Side-chain swaps in an antibody Fv against a GreA/GreB C-terminal domain protein

The target was a bacterial protein containing a transcription elongation factor GreA/GreB C-terminal domain: MQTVAAVVPARARAQAKDRVELGCRVVVREARSRRAHTLTLVSPGEADPERDHISTESPLGQALLGRRLGESITIRAPIGELQYHIIEIT

The starting Fv, numbered sequentially along each chain, was: VH: QVQLQESGPGLVKPSQTLSLTCTVSGYSITDGYDWNWIRQHPGKGLEWIGYISYLGLTNYNPSLKSRVTISRDTSKNQFSLKLSSVTAADTAVYYCARSGGGKDYWGQGTLVTVSS VL: DVVMTQSPLSLPVTLGQPASISCRSSQSLLDSTGYTSLEWFQQRPGQSPRLLIYGVSNRASGVPDRFSGSGSGTDFTLKISRVEAEDVGVYYCYQARREPYTFGQGTKLEIK

However plausible they look, the structures and binding effects described here were computed, not measured.

In the presence of VH T30N, predicted binding appeared unaffected. This CDR-H1 threonine only grazed target P78, and asparagine did the same. The starting Fv remained the parent, the best design so far and the base for the next swap.

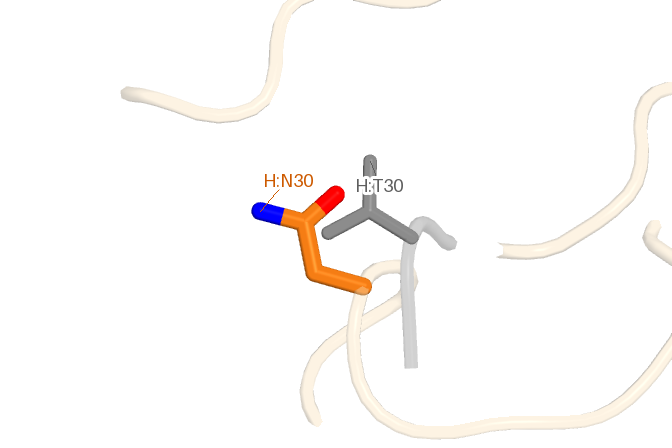
VH T30N, with the old side chain in gray and the new in orange; target residues, blue in these close-ups, are too distant to appear here. Throughout, dashed lines are the polar contacts of just the one model drawn; the text follows the consensus of the predictions, so the two can differ.

VL S32D, in CDR-L1, was predicted to leave the Fv binding far less tightly than the parent. The serine had hydrogen-bonded to the backbone of target I87, in a strand. With aspartate, no reliable complex could be modelled, so there were no new contacts to inspect.

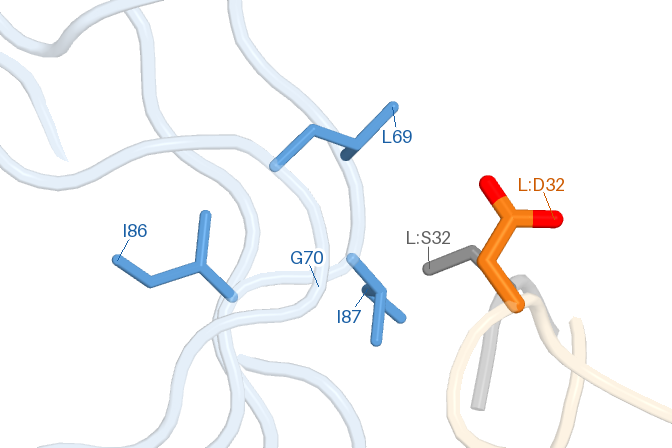
VL S32D beside target L69, G70, I86 and I87.

Once VH S99D and VL E99Y were introduced together, the predicted interaction weakened sharply. In CDR-H3, aspartate replaced a hydrogen bond to target R35 with salt bridges to R34 and R35, but VH D104 lost its own bridge to R34. In CDR-L3, tyrosine gave up the glutamate's hydrogen bonds to target T38, packing against it instead and bonding to the A36 backbone. VH Y51 also lost its bond to target H37. Neither swap could be blamed alone, and neither was kept.

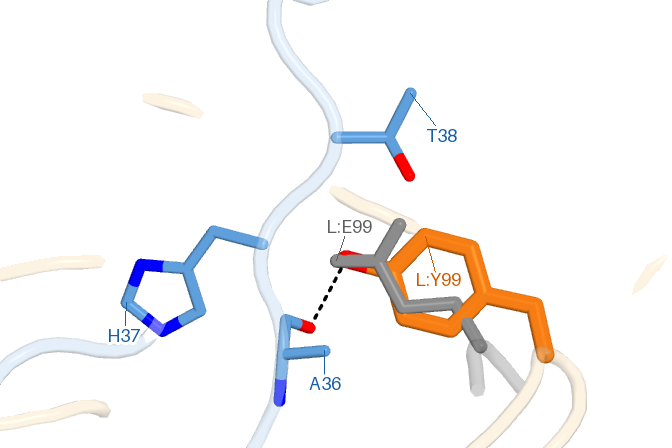
VL E99Y beside target A36, H37 and T38.

With VH G56V and VL E39W, predicted binding appeared greatly diminished. The CDR-H2 glycine had merely brushed target P49, whereas the CDR-L1 glutamate had formed a salt bridge with target R34. The pair gave no trustworthy pose. Losing the bridge or crowding either site could have been responsible.

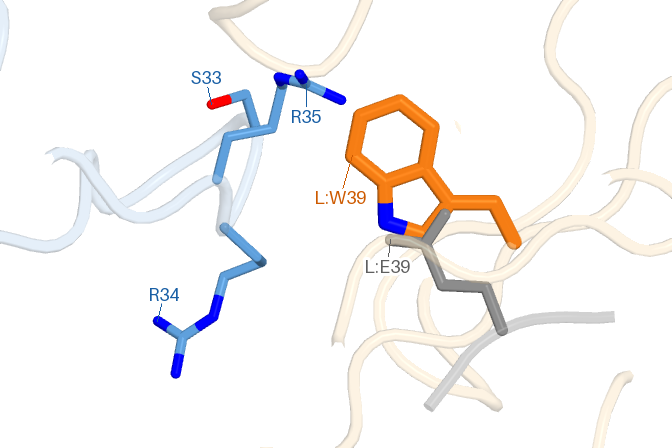
VL E39W beside target S33, R34 and R35.

VL Y101W was predicted to leave the Fv binding more tightly, and this design became the parent. The CDR-L3 tyrosine had packed against target R35 and hydrogen-bonded to the A36 backbone. Tryptophan preserved both interactions and extended the packing to A36 and H37. Covering more of this strand apparently outweighed the loss of VL T33's packing on target H85 and of one VL E99 bond to target T38.

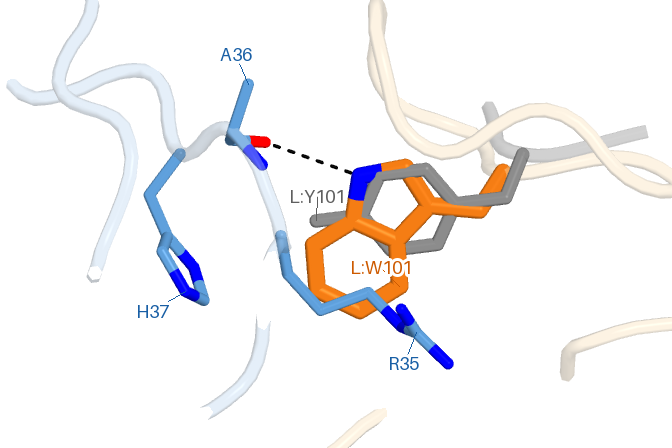
VL Y101W beside target R35, A36 and H37.

After VH D31L was introduced, the predicted interaction persisted essentially unaltered, and the parent stayed. Aspartate and leucine both packed against the target's loop at P78 and made a main-chain hydrogen bond with I79. Neither contact needed a charge, which may explain why this CDR-H1 position accepted the exchange.

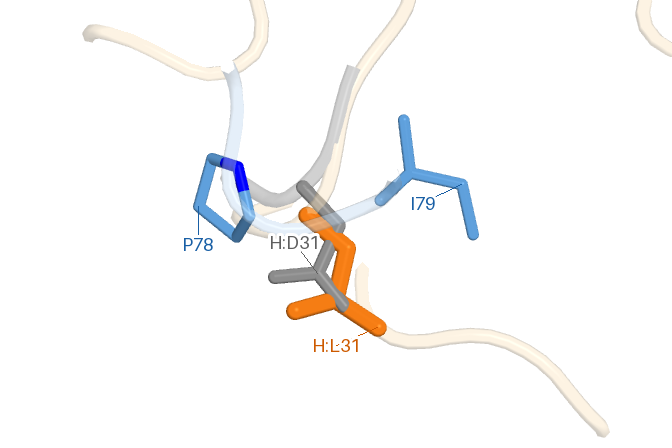
VH D31L beside target P78 and I79.

In the presence of VL S32W and VL T33E, predicted binding appeared diminished. Tryptophan packed against target L69 and I87 but lacked the serine's bond to the I87 backbone. Glutamate turned the threonine's hydrogen bond with target R29 into a salt bridge and also engaged H85. Across the interface, VH picked up contacts with target R32, S33 and H37, but VH D31 let go of P78 and I79, and VH Y51 lost its bond to H37. The two CDR-L1 swaps could not be judged separately, and both were dropped.

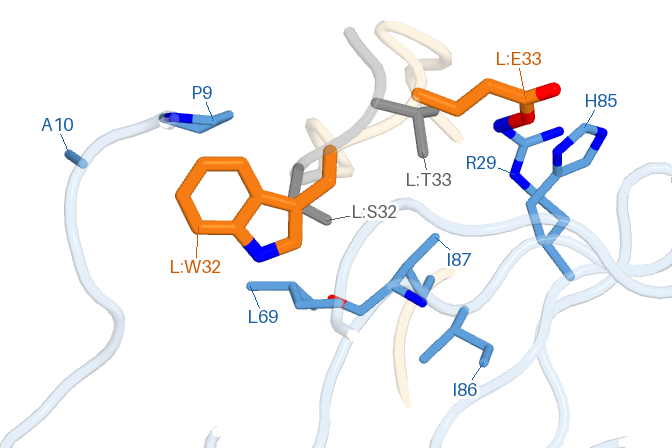
VL S32W and T33E beside target residues including R29, L69, H85 and I87.

VH G100D, in CDR-H3, was predicted to tighten the Fv's hold on the target, and it was carried forward. Glycine had lain at the fringe of target R32, S33 and R34, and aspartate made only glancing contact with the two arginines. The neighbouring VH G101, however, gained a backbone hydrogen bond to R34. A negative charge near these arginines, or a less flexible loop, may have helped.

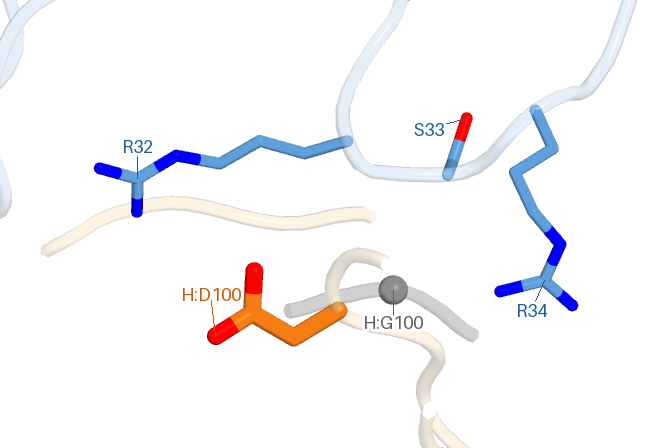
VH G100D beside target R32, S33 and R34.

Once VL E99T was introduced, the predicted interaction weakened greatly. Glutamate had packed against target H37 and hydrogen-bonded to the T38 backbone, while threonine scarcely reached A36 and T38. The short, neutral side chain seemed unable to hold this part of the strand, and the parent kept its glutamate.

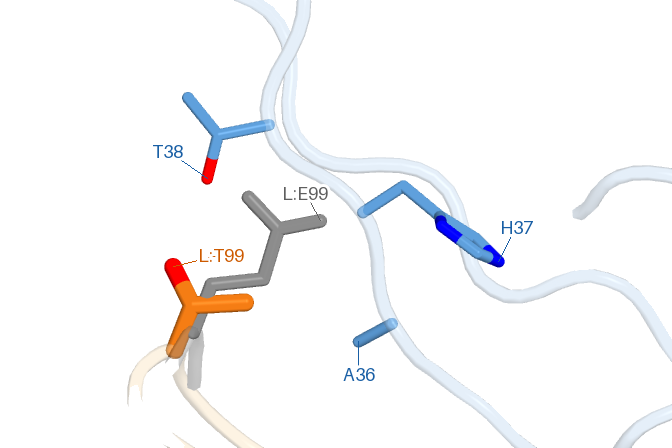
VL E99T beside target A36, H37 and T38.

With VL S32D, now on the parent carrying VL W101 and VH D100, predicted binding appeared greatly diminished. Aspartate still packed against target L69, but the bond to the I87 backbone was gone, the pose shifted, and VH Y54 lost contact with target P78. A serine hydroxyl can donate a hydrogen bond to a backbone carbonyl and a carboxylate cannot, which could account for the loss.

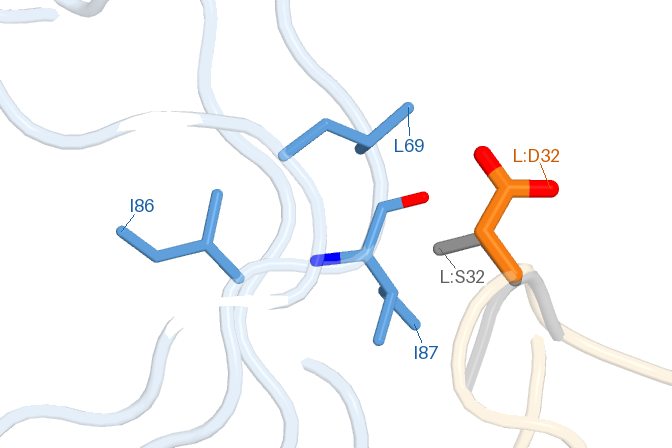
VL S32D beside target L69, I86 and I87.

VH L57Y was expected to leave the Fv binding about as tightly, and it was not retained. The CDR-H2 leucine had rested on target P49, whereas tyrosine rested on I54. VH Y54 lost its packing on target P78, and VL Y94 its packing on R35, with no evident net cost. One hydrophobic contact seemed to stand in for another.

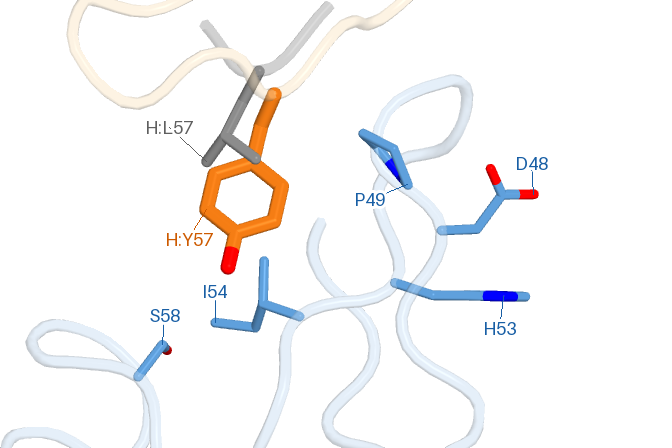
VH L57Y beside target D48, P49, H53, I54 and S58.

When VH D31E and VH L57D were introduced together, the predicted interaction weakened severely. In the parent these positions had contacted target P78 and I79, and P49, respectively, but the new design could not be placed with confidence. A carboxylate would be a poor substitute for leucine against proline, though the pair did not isolate that effect.

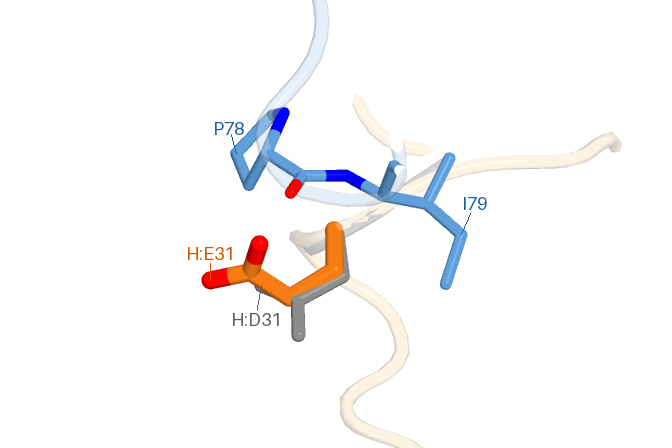
VH D31E, with the variant laid onto the parent's pose, beside target P78 and I79.

In the presence of VH Y60Q, predicted binding appeared unaffected, and the parent was unchanged. Both side chains only skimmed target E50, so the aromatic ring at this CDR-H2 position seemed dispensable. New packing between VH D34 and target H37 brought no evident benefit.

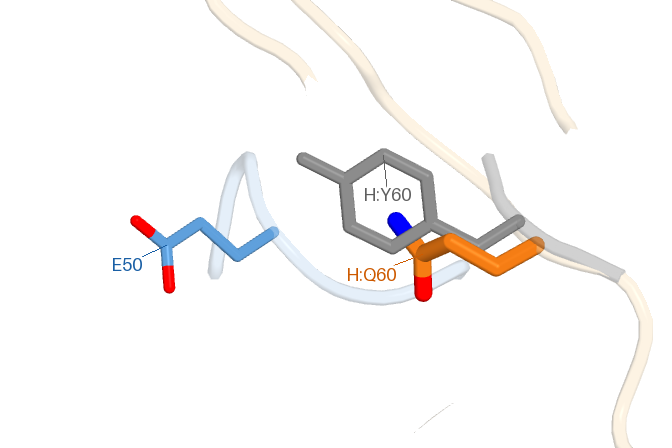
VH Y60Q beside target E50.

VH N59Q with VL E99D was predicted to leave the Fv binding more tightly, and both passed into the parent. The CDR-H2 asparagine had made no consistent contact, but the longer glutamine hydrogen-bonded to target H37. Aspartate gave up the glutamate's packing on H37, kept the bond to the T38 backbone and added one to its side chain. Nearby, VH N36 replaced VH S99 in bonding to target R35, and VL E39 and L51 packed against R34. The gain could be assigned only to the pair.

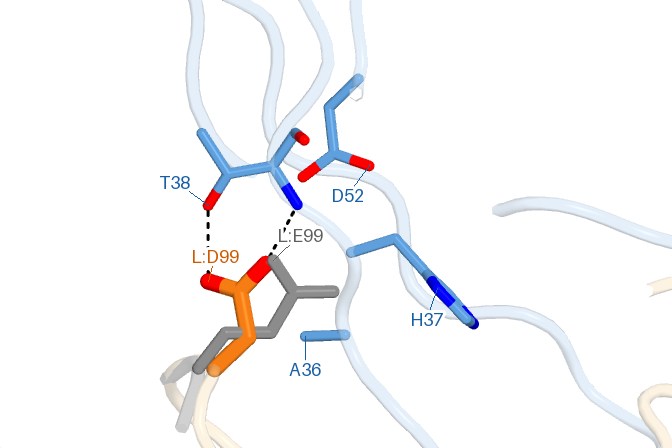
VL E99D beside target A36, H37, T38 and D52.

Once VL S32M was introduced, the predicted interaction weakened. Methionine spread over target L69, G70 and I87 but gave up the hydrogen bond to the I87 backbone. As in the design containing tryptophan here, extra packing did not appear to make up for the hydroxyl, and serine stayed.

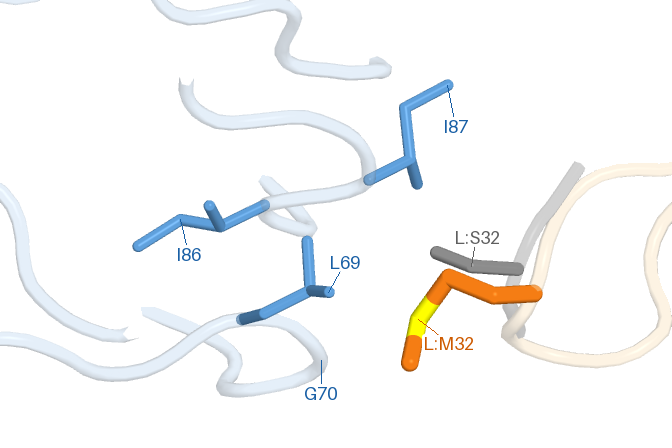
VL S32M beside target L69, G70, I86 and I87.

With VL D99Y, predicted binding appeared greatly diminished. Tyrosine abandoned the aspartate's hydrogen bonds to target T38 and instead packed against and bonded to H37, which lost its bond to VH Q59. The partners of target R35 were also reshuffled. As with threonine, losing the hold on the T38 backbone was a likely cause, and aspartate was retained.

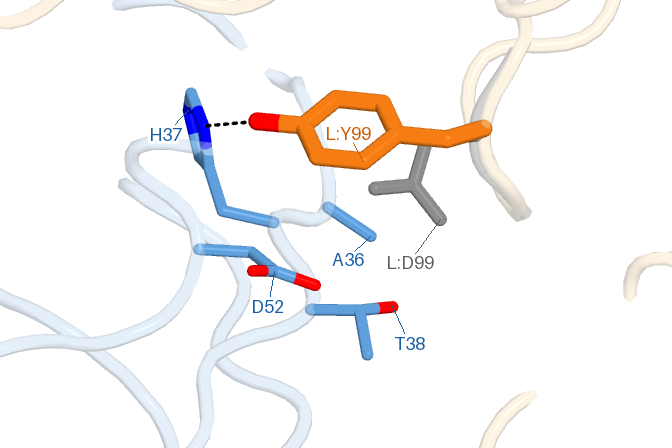
VL D99Y beside target A36, H37, T38 and D52.

VH S99T was predicted to leave the Fv binding far less tightly. In this parent the serine only brushed target R32, S33 and R34, while threonine hydrogen-bonded to R35. But VH N36 lost its bond to R35, VH D104 lost its salt bridge to R34, and VH Q59 moved from target H37 to the T38 backbone. The VH D104 bridge had also vanished in the design containing VH S99D, suggesting that a larger residue here disturbed the arrangement around the arginines.

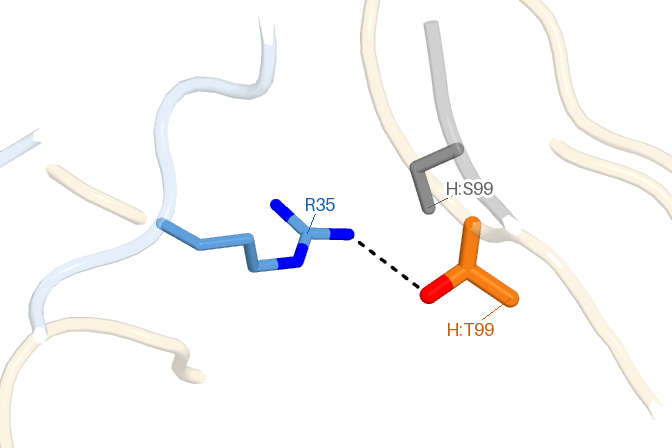
VH S99T beside target R35, with the parent laid onto the new pose.

The best design overall carried VH N59Q, VH G100D, VL E99D and VL Y101W. It had a confidently modelled interface and was predicted to bind far better than the starting Fv.

Its sequence was: VH: QVQLQESGPGLVKPSQTLSLTCTVSGYSITDGYDWNWIRQHPGKGLEWIGYISYLGLTQYNPSLKSRVTISRDTSKNQFSLKLSSVTAADTAVYYCARSDGGKDYWGQGTLVTVSS VL: DVVMTQSPLSLPVTLGQPASISCRSSQSLLDSTGYTSLEWFQQRPGQSPRLLIYGVSNRASGVPDRFSGSGSGTDFTLKISRVEAEDVGVYYCYQARRDPWTFGQGTKLEIK

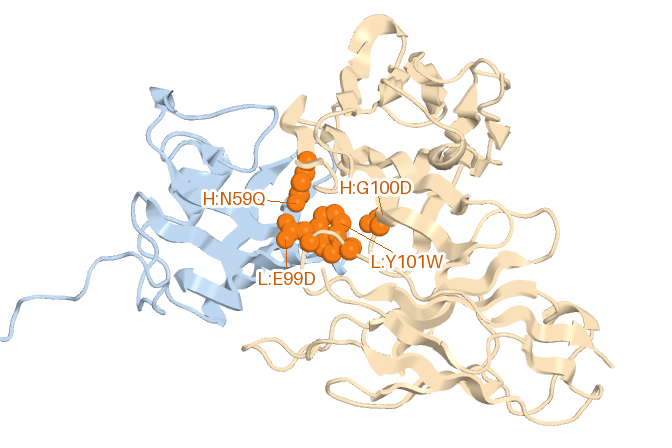
The final complex, with the target in pale blue, the Fv in pale orange and the side chains that differ from the start as orange spheres.

The predictions favored a binder built around the target's stretch from R32 to T38. In the final model, acidic residues met its arginines, with VH D100 bridging to R32 and VH D104 and VL E39 to R34, while VH N36 and VL Y94 hydrogen-bonded to R35. Further along, the favored arrangement was a broad aromatic at VL 101 over R35 to H37, hydrogen-bonding partners for H37 at VH 51 and 59, and a carboxylate at VL 99 to hold T38.

On the flanks, the predictions favored serine at VL 32 for the target's I87 backbone. The salt bridges from VL D31 to target R29 and from VL R97 and R98 to target E88 were present in both the starting and final models, though never tested by a swap. VH 30, 31, 57 and 60 each tolerated a single substitution, with leucine or tyrosine serving at VH 57. The changes to avoid were charge or bulk at VL 32, threonine or tyrosine at VL 99, and probably anything larger than serine at VH 99, where new contacts came at the expense of established ones.